The starting design is a 63-residue, three-helix minibinder directed at the bacterial epoxide hydrolase EphF. All structures and outcomes here come from computation, so "tighter" and "looser" describe predictions and not measurements.

Target sequence: MIALPALEGVEHRHVDVAEGVRIHVADAGPADGPAVMLVHGFPQNWWEWRDLIGPLAADGNRVLCPDLRGAGWSSAPRSRYTKTEMADDLAAVLDGLGVAKVKLVAHDWGGPVAFIMMLRHPEKVTGFSA

Starting design: QVGYSKSELVRLFRRAAKYLLSPENAEKVKRRVEELARKYPDDEEGNEELFMKMRKVFLEYMQ

Predicted structure:
Amino acid sequence: MIALPALEGVEHRHVDVAEGVRIHVADAGPADGPAVMLVHGFPQNWWEWRDLIGPLAADGNRVLCPDLRGAGWSSAPRSRYTKTEMADDLAAVLDGLGVAKVKLVAHDWGGPVAFIMMLRHPEKVTGFSA
Amino acid sequence: QVGYSKSELVRLFRRAAKYLLSPENAEKVKRRVEELARKYPDDEEGNEELFMKMRKVFLEYMQ
């Protein structure tokens, strides 16, 4: 496994979201700031957002960049990954990190996952942009 | 959720339906979402209640 790339101001979290599934999250910015979750596309990972994390954090946002299951430094269980499972993973990440609500920003194939998260967990989402 | 206009909600749900559902179910969602939009007034402060109704419709077809 390739080591996590270092990026200044970014902490790395790991959240167990289901049996055998641990989600890596790049976490930056003020802990009490408005939370923004950046959902990567295929075949990327959190590193896709490397040029956006700093500016968003500097604006006072808490920036969360999860690796979807099967991507980056998250678990890759052998089963098929439905978009519903991926969306529920992201909701569980918020619970694990103690983050009540996020604005969702998504790219490419991350858009459908983020949309399903908004539909299934509307109380956890303050906004959506894809 | 946020201050989406009615037209923005319709576009969002139609695009999501085309991407996530079968052509047949996407057409059913399109019709029902458009019907909901005609039935309820636009709210300049946001259309959260309309969003929740469209959400229920979409979930019926998503399984």
């Amino acid at each position: 496994m390739i080591a996590l790339p270092a990026l200044e101001g970014v902490e790395h979290r790991h959240v167990d979201v289901a049996e055998g599934v641990r989600i890596h999250v790049a976490d930056a910015g003020p802990a009490d700031g408005p939370a923004v979750m950046l959902v990567h596309g295929f075949p990327q990972n959190w590193w896709e957002w490397r040029d956006l994390i700093g500016p968003l954090a500097a604006d006072g946002n808490r920036v969360l960049c999860p690796d979807l299951r099967g991507a980056g430094w998250s678990s890759a269980p052998r089963s098929r990954y439905t978009k519903t499972e991926m969306a529920d993973d992201l909701a569980a990440v918020l619970d694990g990190l103690g983050v009540a609500k996020v604005k969702l920003v998504a790219h490419d194939w991350g858009g459908p996952v983020a949309f399903i998260m908004m539909l299934r967990h509307p109380e956890k989402v303050t906004g959506f942009s894809a | 959720q946020v201050g989406y206009s009615k037209s923005e909600l319709v576009r969002l749900f139609r695009r999501a339906a085309k991407y996530l559902l079968s052509p047949e179910n996407a057409e059913k969602v399109k019709r029902r979402v458009e019907e909901l939009a005609r039935k309820y007034p636009d709210d300049e402060e946001g259309n959260e209640e309309l969003f929740m109704k469209m959400r229920k419709v979409f979930l019926e077809y998503m399984q």

The binder lays helices 1 and 3 against a largely hydrophobic, helical stretch of the target. From helix 1, L12, F13, A16 and L20 surround target F115, with L20 also reaching K83, P112 and I116. From helix 3, F51, R55, F58, L59 and M62 cover target F115, I116, M118, L119 and P122. Binder Y4 and R55 hydrogen-bond to the target backbone at F128 and L119, respectively.

Each trial makes replacements in the best design so far, called the template, which changes only after a predicted gain. Residues numbered up to 63 are the binder's, and all higher numbers are the target's.

## Trial 1

Y19→M/M62→L likely makes the binder neither tighter nor looser than the template. Y19, on helix 1, has no stable target contact, while M62, at the end of helix 3, rests on target I116. Leucine keeps that position hydrophobic, but the variant's placement is too uncertain to show whether the contact survives.

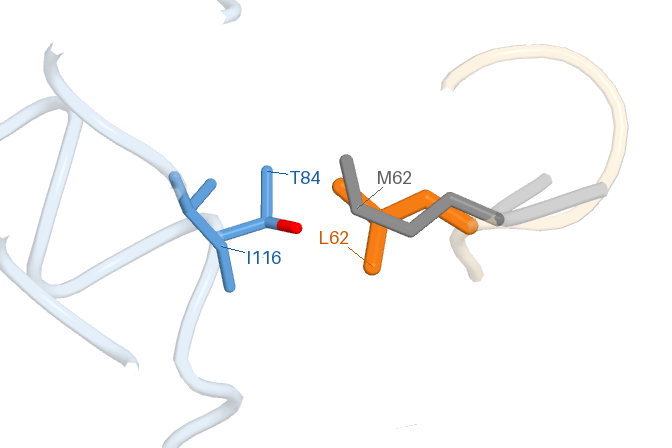
M62→L beside target T84 and I116, with the old side chain in gray, the new one in orange and target residues in blue. These views use one predicted model apiece and draw its polar contacts as dashes; the text follows the consensus of the predictions, so the two can differ.

## Trial 2

With V2→L/F58→K, the predicted hold on the target loosens. V2, in the N-terminal loop, only grazes target T126 and G127, whereas F58 lies against F115 and L119. A charged lysine may suit that nonpolar surface poorly, although the variant cannot be placed reliably and neither replacement is tested alone.

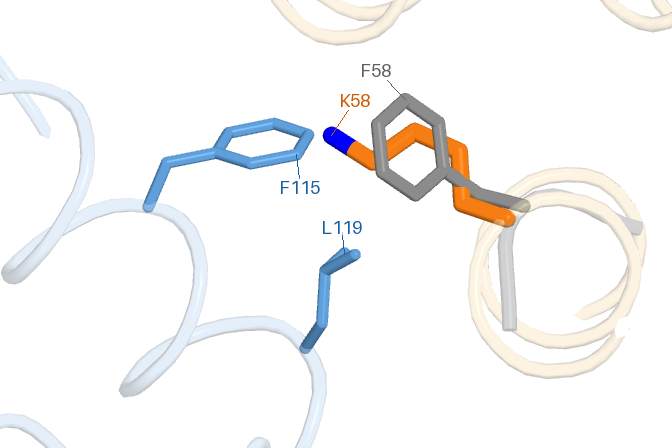
F58→K with target F115 and L119, the variant superposed on the template's pose.

## Trial 3

With F13→L/M62→K, affinity will probably stay put. F13 sits on target F115 and L119, and M62 on I116. Leucine remains hydrophobic, and lysine has a long aliphatic stem, which may explain the tolerance. The new contacts are unresolved.

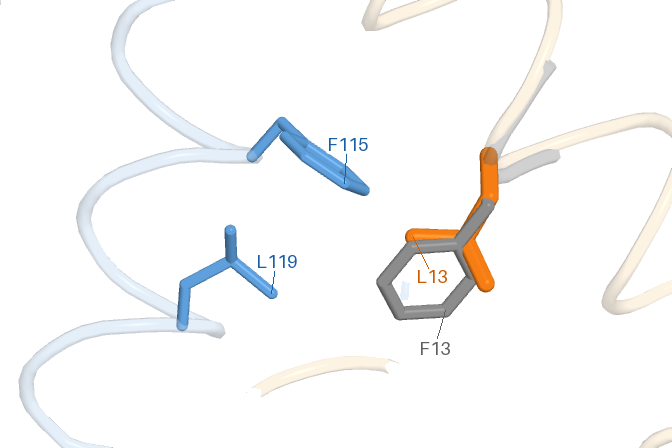
F13→L with target F115 and L119, the variant superposed on the template's pose.

## Trial 4

The L12→I/M62→N variant shows reduced predicted binding. L12 spans target F115 and F128. Isoleucine branches closer to the backbone and may fit between those rings less well, while the short, polar asparagine offers I116 little. Without a dependable model of the complex, both explanations are tentative.

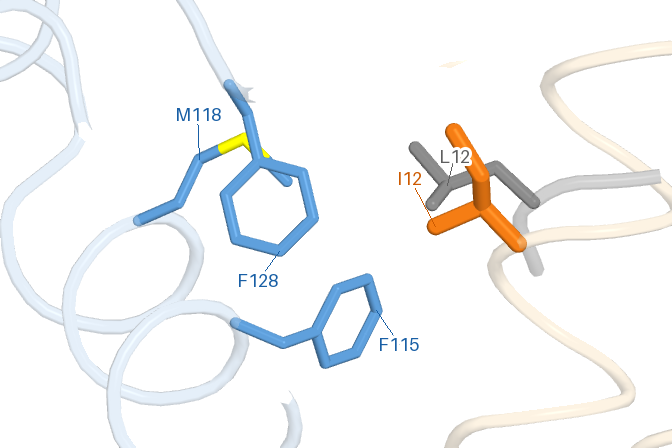
L12→I among target F115, M118 and F128.

## Trial 5

For E48→D, the computed verdict is neutral. Neither acid makes a lasting target contact from this helix 3 position, so shortening the side chain while keeping its charge would be expected to matter little.

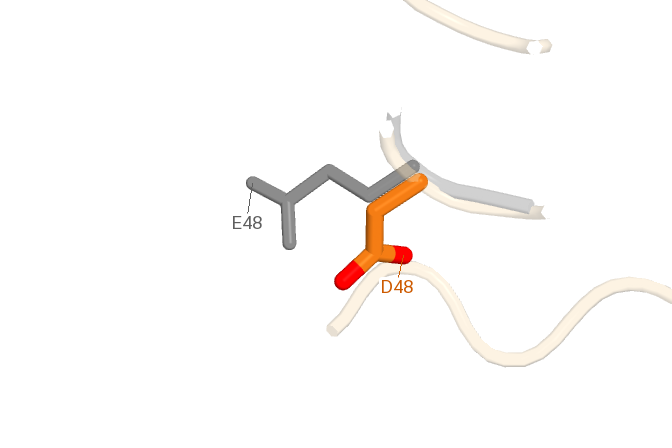
E48→D, with no target residue near enough to be drawn.

## Trial 6

Following L12→M/Y19→G, predicted affinity is maintained. Methionine keeps leucine's contacts with target F115 and F128, suggesting that a flexible hydrophobic chain can do the same job. Position 19 has no stable contact before or after, so losing its ring removes nothing evident from this interface.

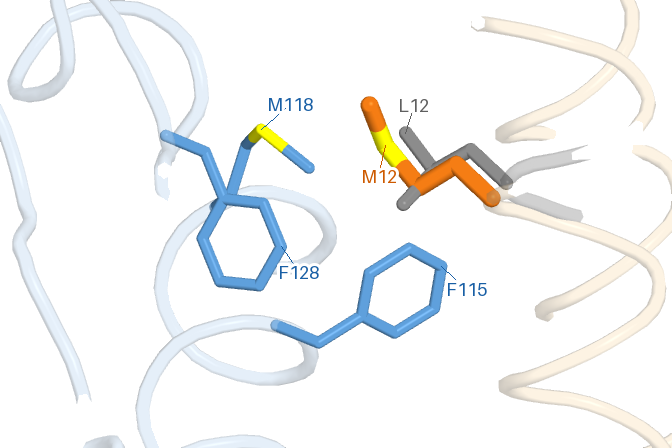
L12→M among target F115, M118 and F128.

## Trial 7

L20→F/F58→E likely leaves the binder about as tight as the template, but in a different pose. Position 20 leaves target K83, P112, F115 and I116 for M118, P122 and V125, and E58 keeps F115 but loses L119. Because the binder has moved, the result does not show that either residue suits the original arrangement.

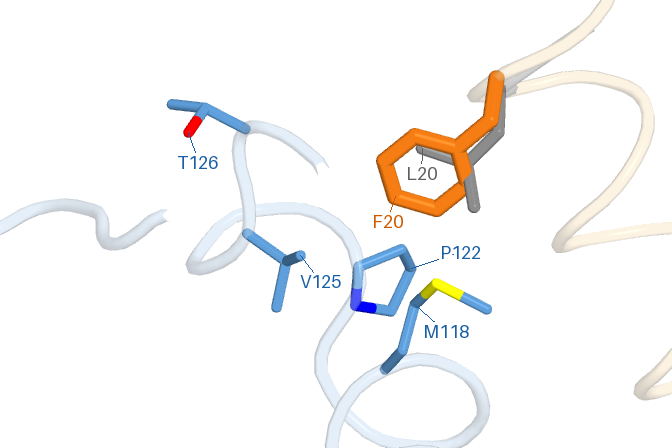
L20→F near target M118, P122, V125 and T126, the old binder superposed on the new pose.

## Trial 8

With V2→I, the predicted hold tightens, and the variant becomes the template. Isoleucine adds a little hydrophobic bulk to the N-terminal loop, yet like valine it only brushes target T126 and G127. The gain belongs to this single replacement, but the contacts do not explain it.

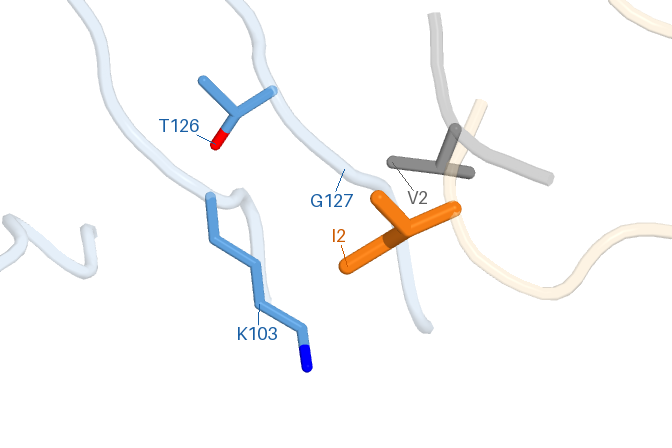
V2→I near target K103, T126 and G127.

## Trial 9

With R55→L/M62→S, affinity will probably fall sharply. R55 lies along target L119 and P122 and hydrogen-bonds to the L119 backbone, a bond that leucine's side chain cannot make. Serine is probably too small to cover I116 as M62 does. Either could contribute, and the variant has no well-defined position on the target.

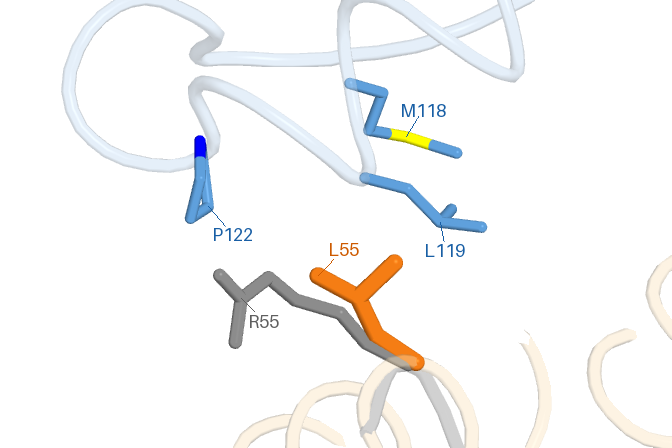
R55→L with target M118, L119 and P122, the variant superposed on the template's pose.

## Trial 10

The Y4→D/F51→M variant shows greatly reduced predicted binding. In the template, Y4 leans on target F128 as well as bonding to its backbone, and F51 covers M118 and L119. Removing both rings and bringing a charge toward F128 plausibly weakens the hydrophobic contact, though the resulting complex is uncertain.

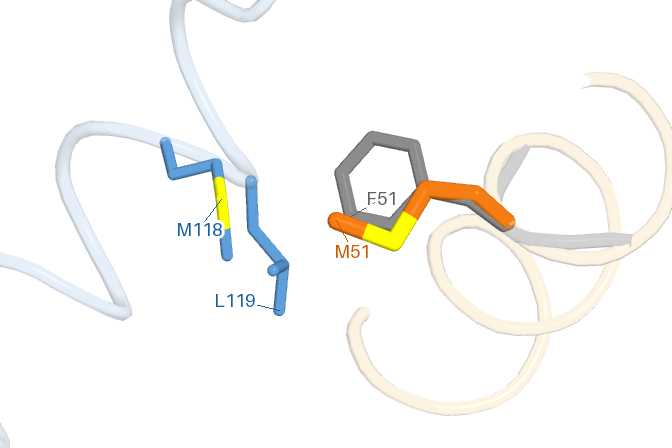
F51→M with target M118 and L119, the variant superposed on the template's pose.

## Trial 11

For Y4→W/M52→V, the computed verdict is a loss. Tryptophan remains aromatic but may be too bulky for the space Y4 occupies beside target F128. Valine may fall short of P122, which M52 touches from helix 3. No reliable pose is available to distinguish these possibilities.

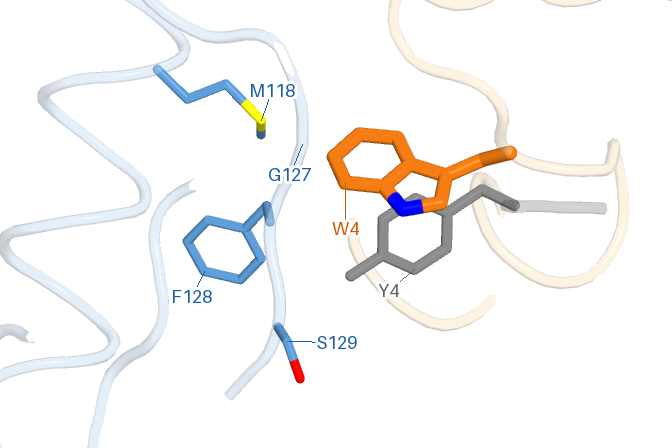
Y4→W near target M118, G127, F128 and S129.

## Trial 12

Following Y4→F/A16→M, predicted affinity increases greatly, and both replacements enter the template. F4 gives up the hydrogen bond to target F128 but keeps the ring contact and adds M118. Where A16 touches only F115, the longer M16 also reaches G111 and P112. Wider nonpolar coverage probably outweighs the lost bond, although the credit cannot be divided between the two.

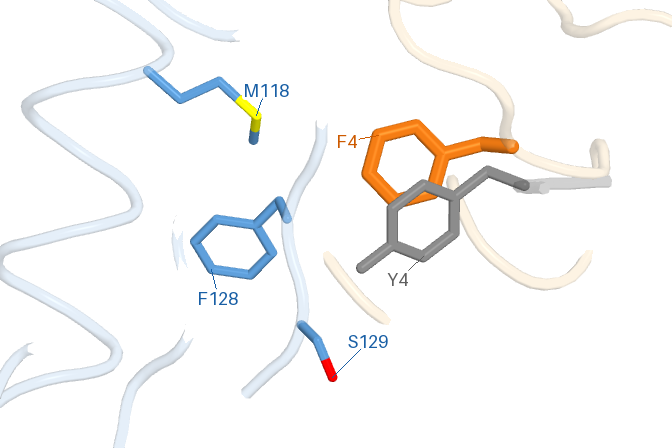
Y4→F near target M118, F128 and S129.

## Trial 13

Y19→M/L20→I likely makes the binder tighter, and both replacements are carried forward. In this template Y19 touches target P112, as does its successor M19. I20 keeps P112, F115 and I116 but drops K83. Neither gains a new partner, so a closer fit around P112 is only a conjecture. Y19→M was also part of the neutral pair in trial 1, so the gain may depend on I20 or on the changed template.

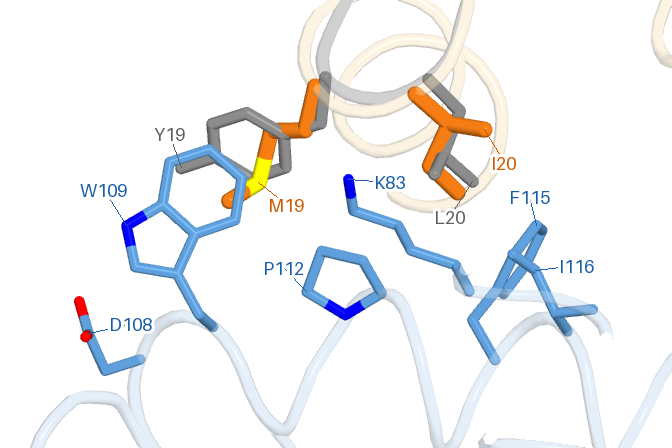
L20→I and Y19→M with target K83, D108, W109, P112, F115 and I116.

## Trial 14

With F51→L/F58→Y, the predicted hold loosens greatly. Leucine offers less surface than F51 to target M118 and L119, and tyrosine adds a hydroxyl where F58 meets the nonpolar F115 and L119. These mild-looking changes may disturb a close fit on both sides of L119, but the variant cannot be positioned with confidence.

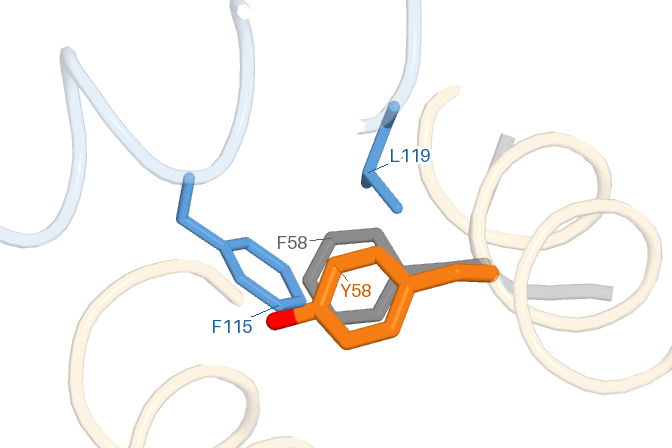
F58→Y with target F115 and L119.

## Trial 15

With I2→L/S22→M/K30→I, affinity will probably increase, and all three replacements join the template. I2 by now contacts target M118 and V125, and leucine keeps both while adding T126. Position 22, in a loop, and position 30, on helix 2, make no stable target contact before or after. L2 offers the most direct explanation, but indirect effects of the others remain possible, especially as L2 was part of the unfavorable pair in trial 2.

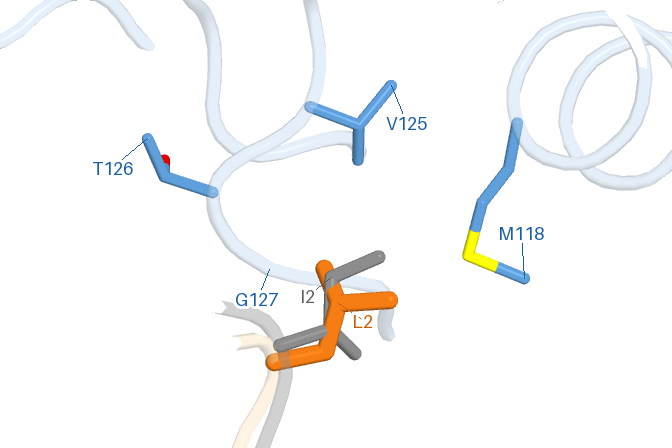
I2→L against target M118, V125, T126 and G127.

## Trial 16

The Q1→S variant shows unchanged predicted binding. Both polar residues only skim target T126 from the binder's N terminus, which appears to contribute little.

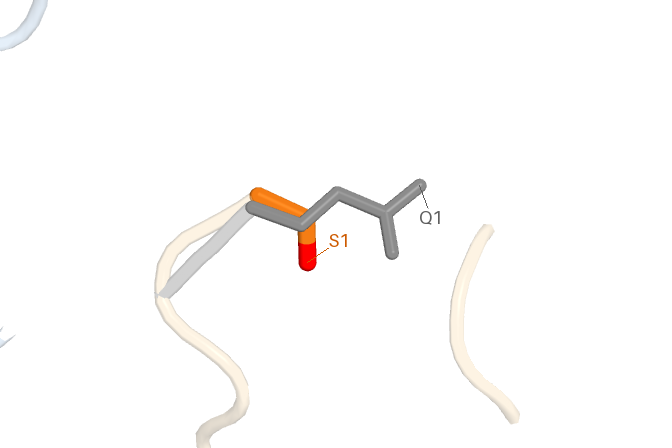
Q1→S, with no target residue near enough to be drawn.

## Trial 17

For F4→Y/L59→R, the computed verdict is a large loss. Tyrosine restores the hydrogen bond to the target F128 backbone but gives up M118, and binder L2 loses V125 and T126. R59 keeps leucine's contact with L119 but also meets target R120, bringing two positive charges together. Repulsion and a less well seated N-terminal loop are both plausible causes, and the recovered bond does not compensate.

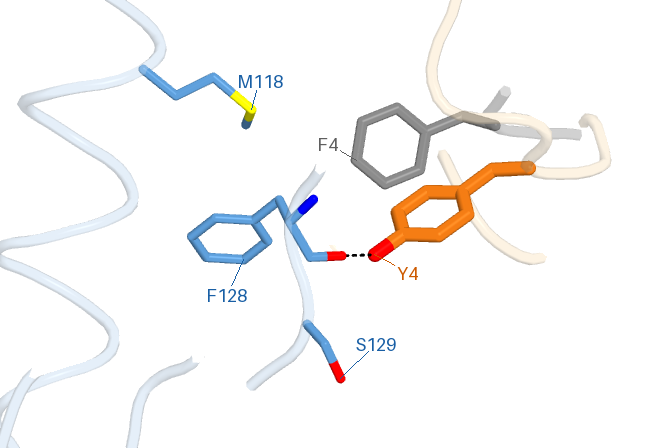
F4→Y near target M118, F128 and S129.

## Trial 18

Following M16→A/M19→E, predicted affinity decreases. Alanine keeps target F115 but no longer reaches G111 or P112. M19 lies against W109 and P112 in this template, whereas glutamate makes only glancing contact with P112. Binder R15 also loses its hydrogen bond to the A130 backbone. Together, the methionines seem to cover a nonpolar patch that a tiny side chain and a charged one leave open.

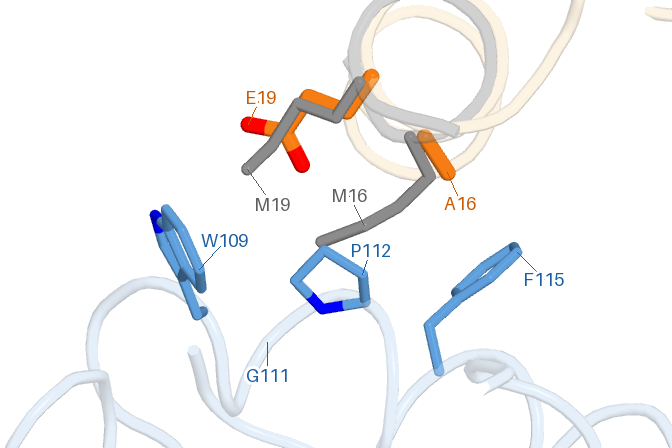
M16→A and M19→E with target W109, G111, P112 and F115.

## Trial 19

L2→V/M19→H/F51→W likely makes the binder looser than the template. The shorter V2 keeps target V125 and T126 and adds G127, but loses M118. The more polar H19 loses W109 and scarcely meets P112. W51 retains both M118 and L119, so the contacts point toward positions 2 and 19, without excluding a cost from the larger ring.

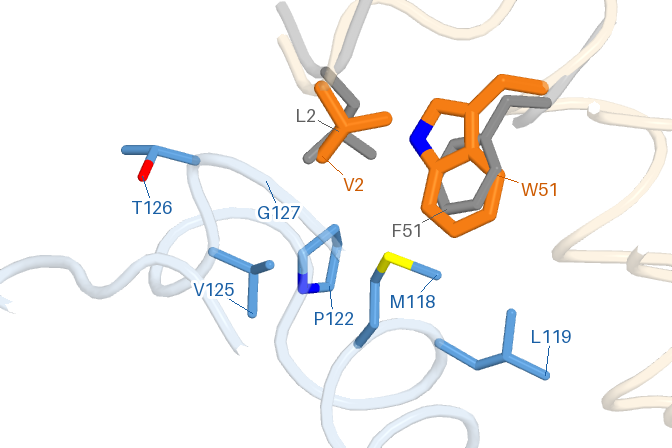
L2→V and F51→W with target M118, L119, P122, V125, T126 and G127.

## The final design and the target's preferences

The best design is the template from trial 15. Relative to the start it carries V2→L/Y4→F/A16→M/Y19→M/L20→I/S22→M/K30→I. It is predicted to bind far better, and its interface is modelled with confidence.

Final design: QLGFSKSELVRLFRRMAKMILMPENAEKVIRRVEELARKYPDDEEGNEELFMKMRKVFLEYMQ

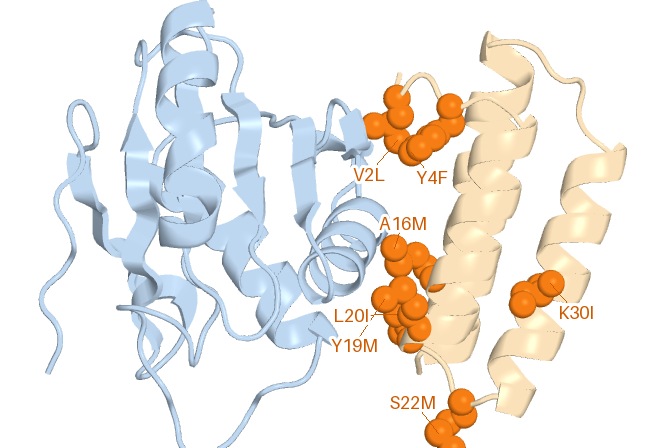
The final complex, with the target in pale blue, the binder in pale orange and the side chains that differ from the start as orange spheres.

The predictions favor broad hydrophobic coverage of the target from W109 to F128. On helix 1, binder L12 and F13 flank target F115, with methionine apparently tolerated at 12. Long, flexible nonpolar side chains at 16 and 19 extend the interface over G111, P112 and W109, while I20 bridges P112, F115 and I116. In the N-terminal loop, the favored pair is leucine at 2 and phenylalanine at 4, both reaching target M118.

On helix 3, the predictions favor keeping F51, R55, F58 and L59 around target L119. Position 62, over I116, appears more permissive, with leucine and lysine both occurring in neutral variants. Binder R55 and R15 supply hydrogen bonds to the target backbone at L119 and A130. Positions 1 and 48 seem to matter little, and M22 and I30 have no established role.

The predictions disfavor positive charge near target R120, a return to alanine at 16, polar side chains at 19 once it engages the target, and short polar ones at 62. They also disfavor aspartate or tryptophan at 4, and even modest changes to F51 and F58 together. Most of these preferences rest on combined replacements, some with uncertain poses, so the overall preference for well-fitted nonpolar contact is firmer than the rule for any one position.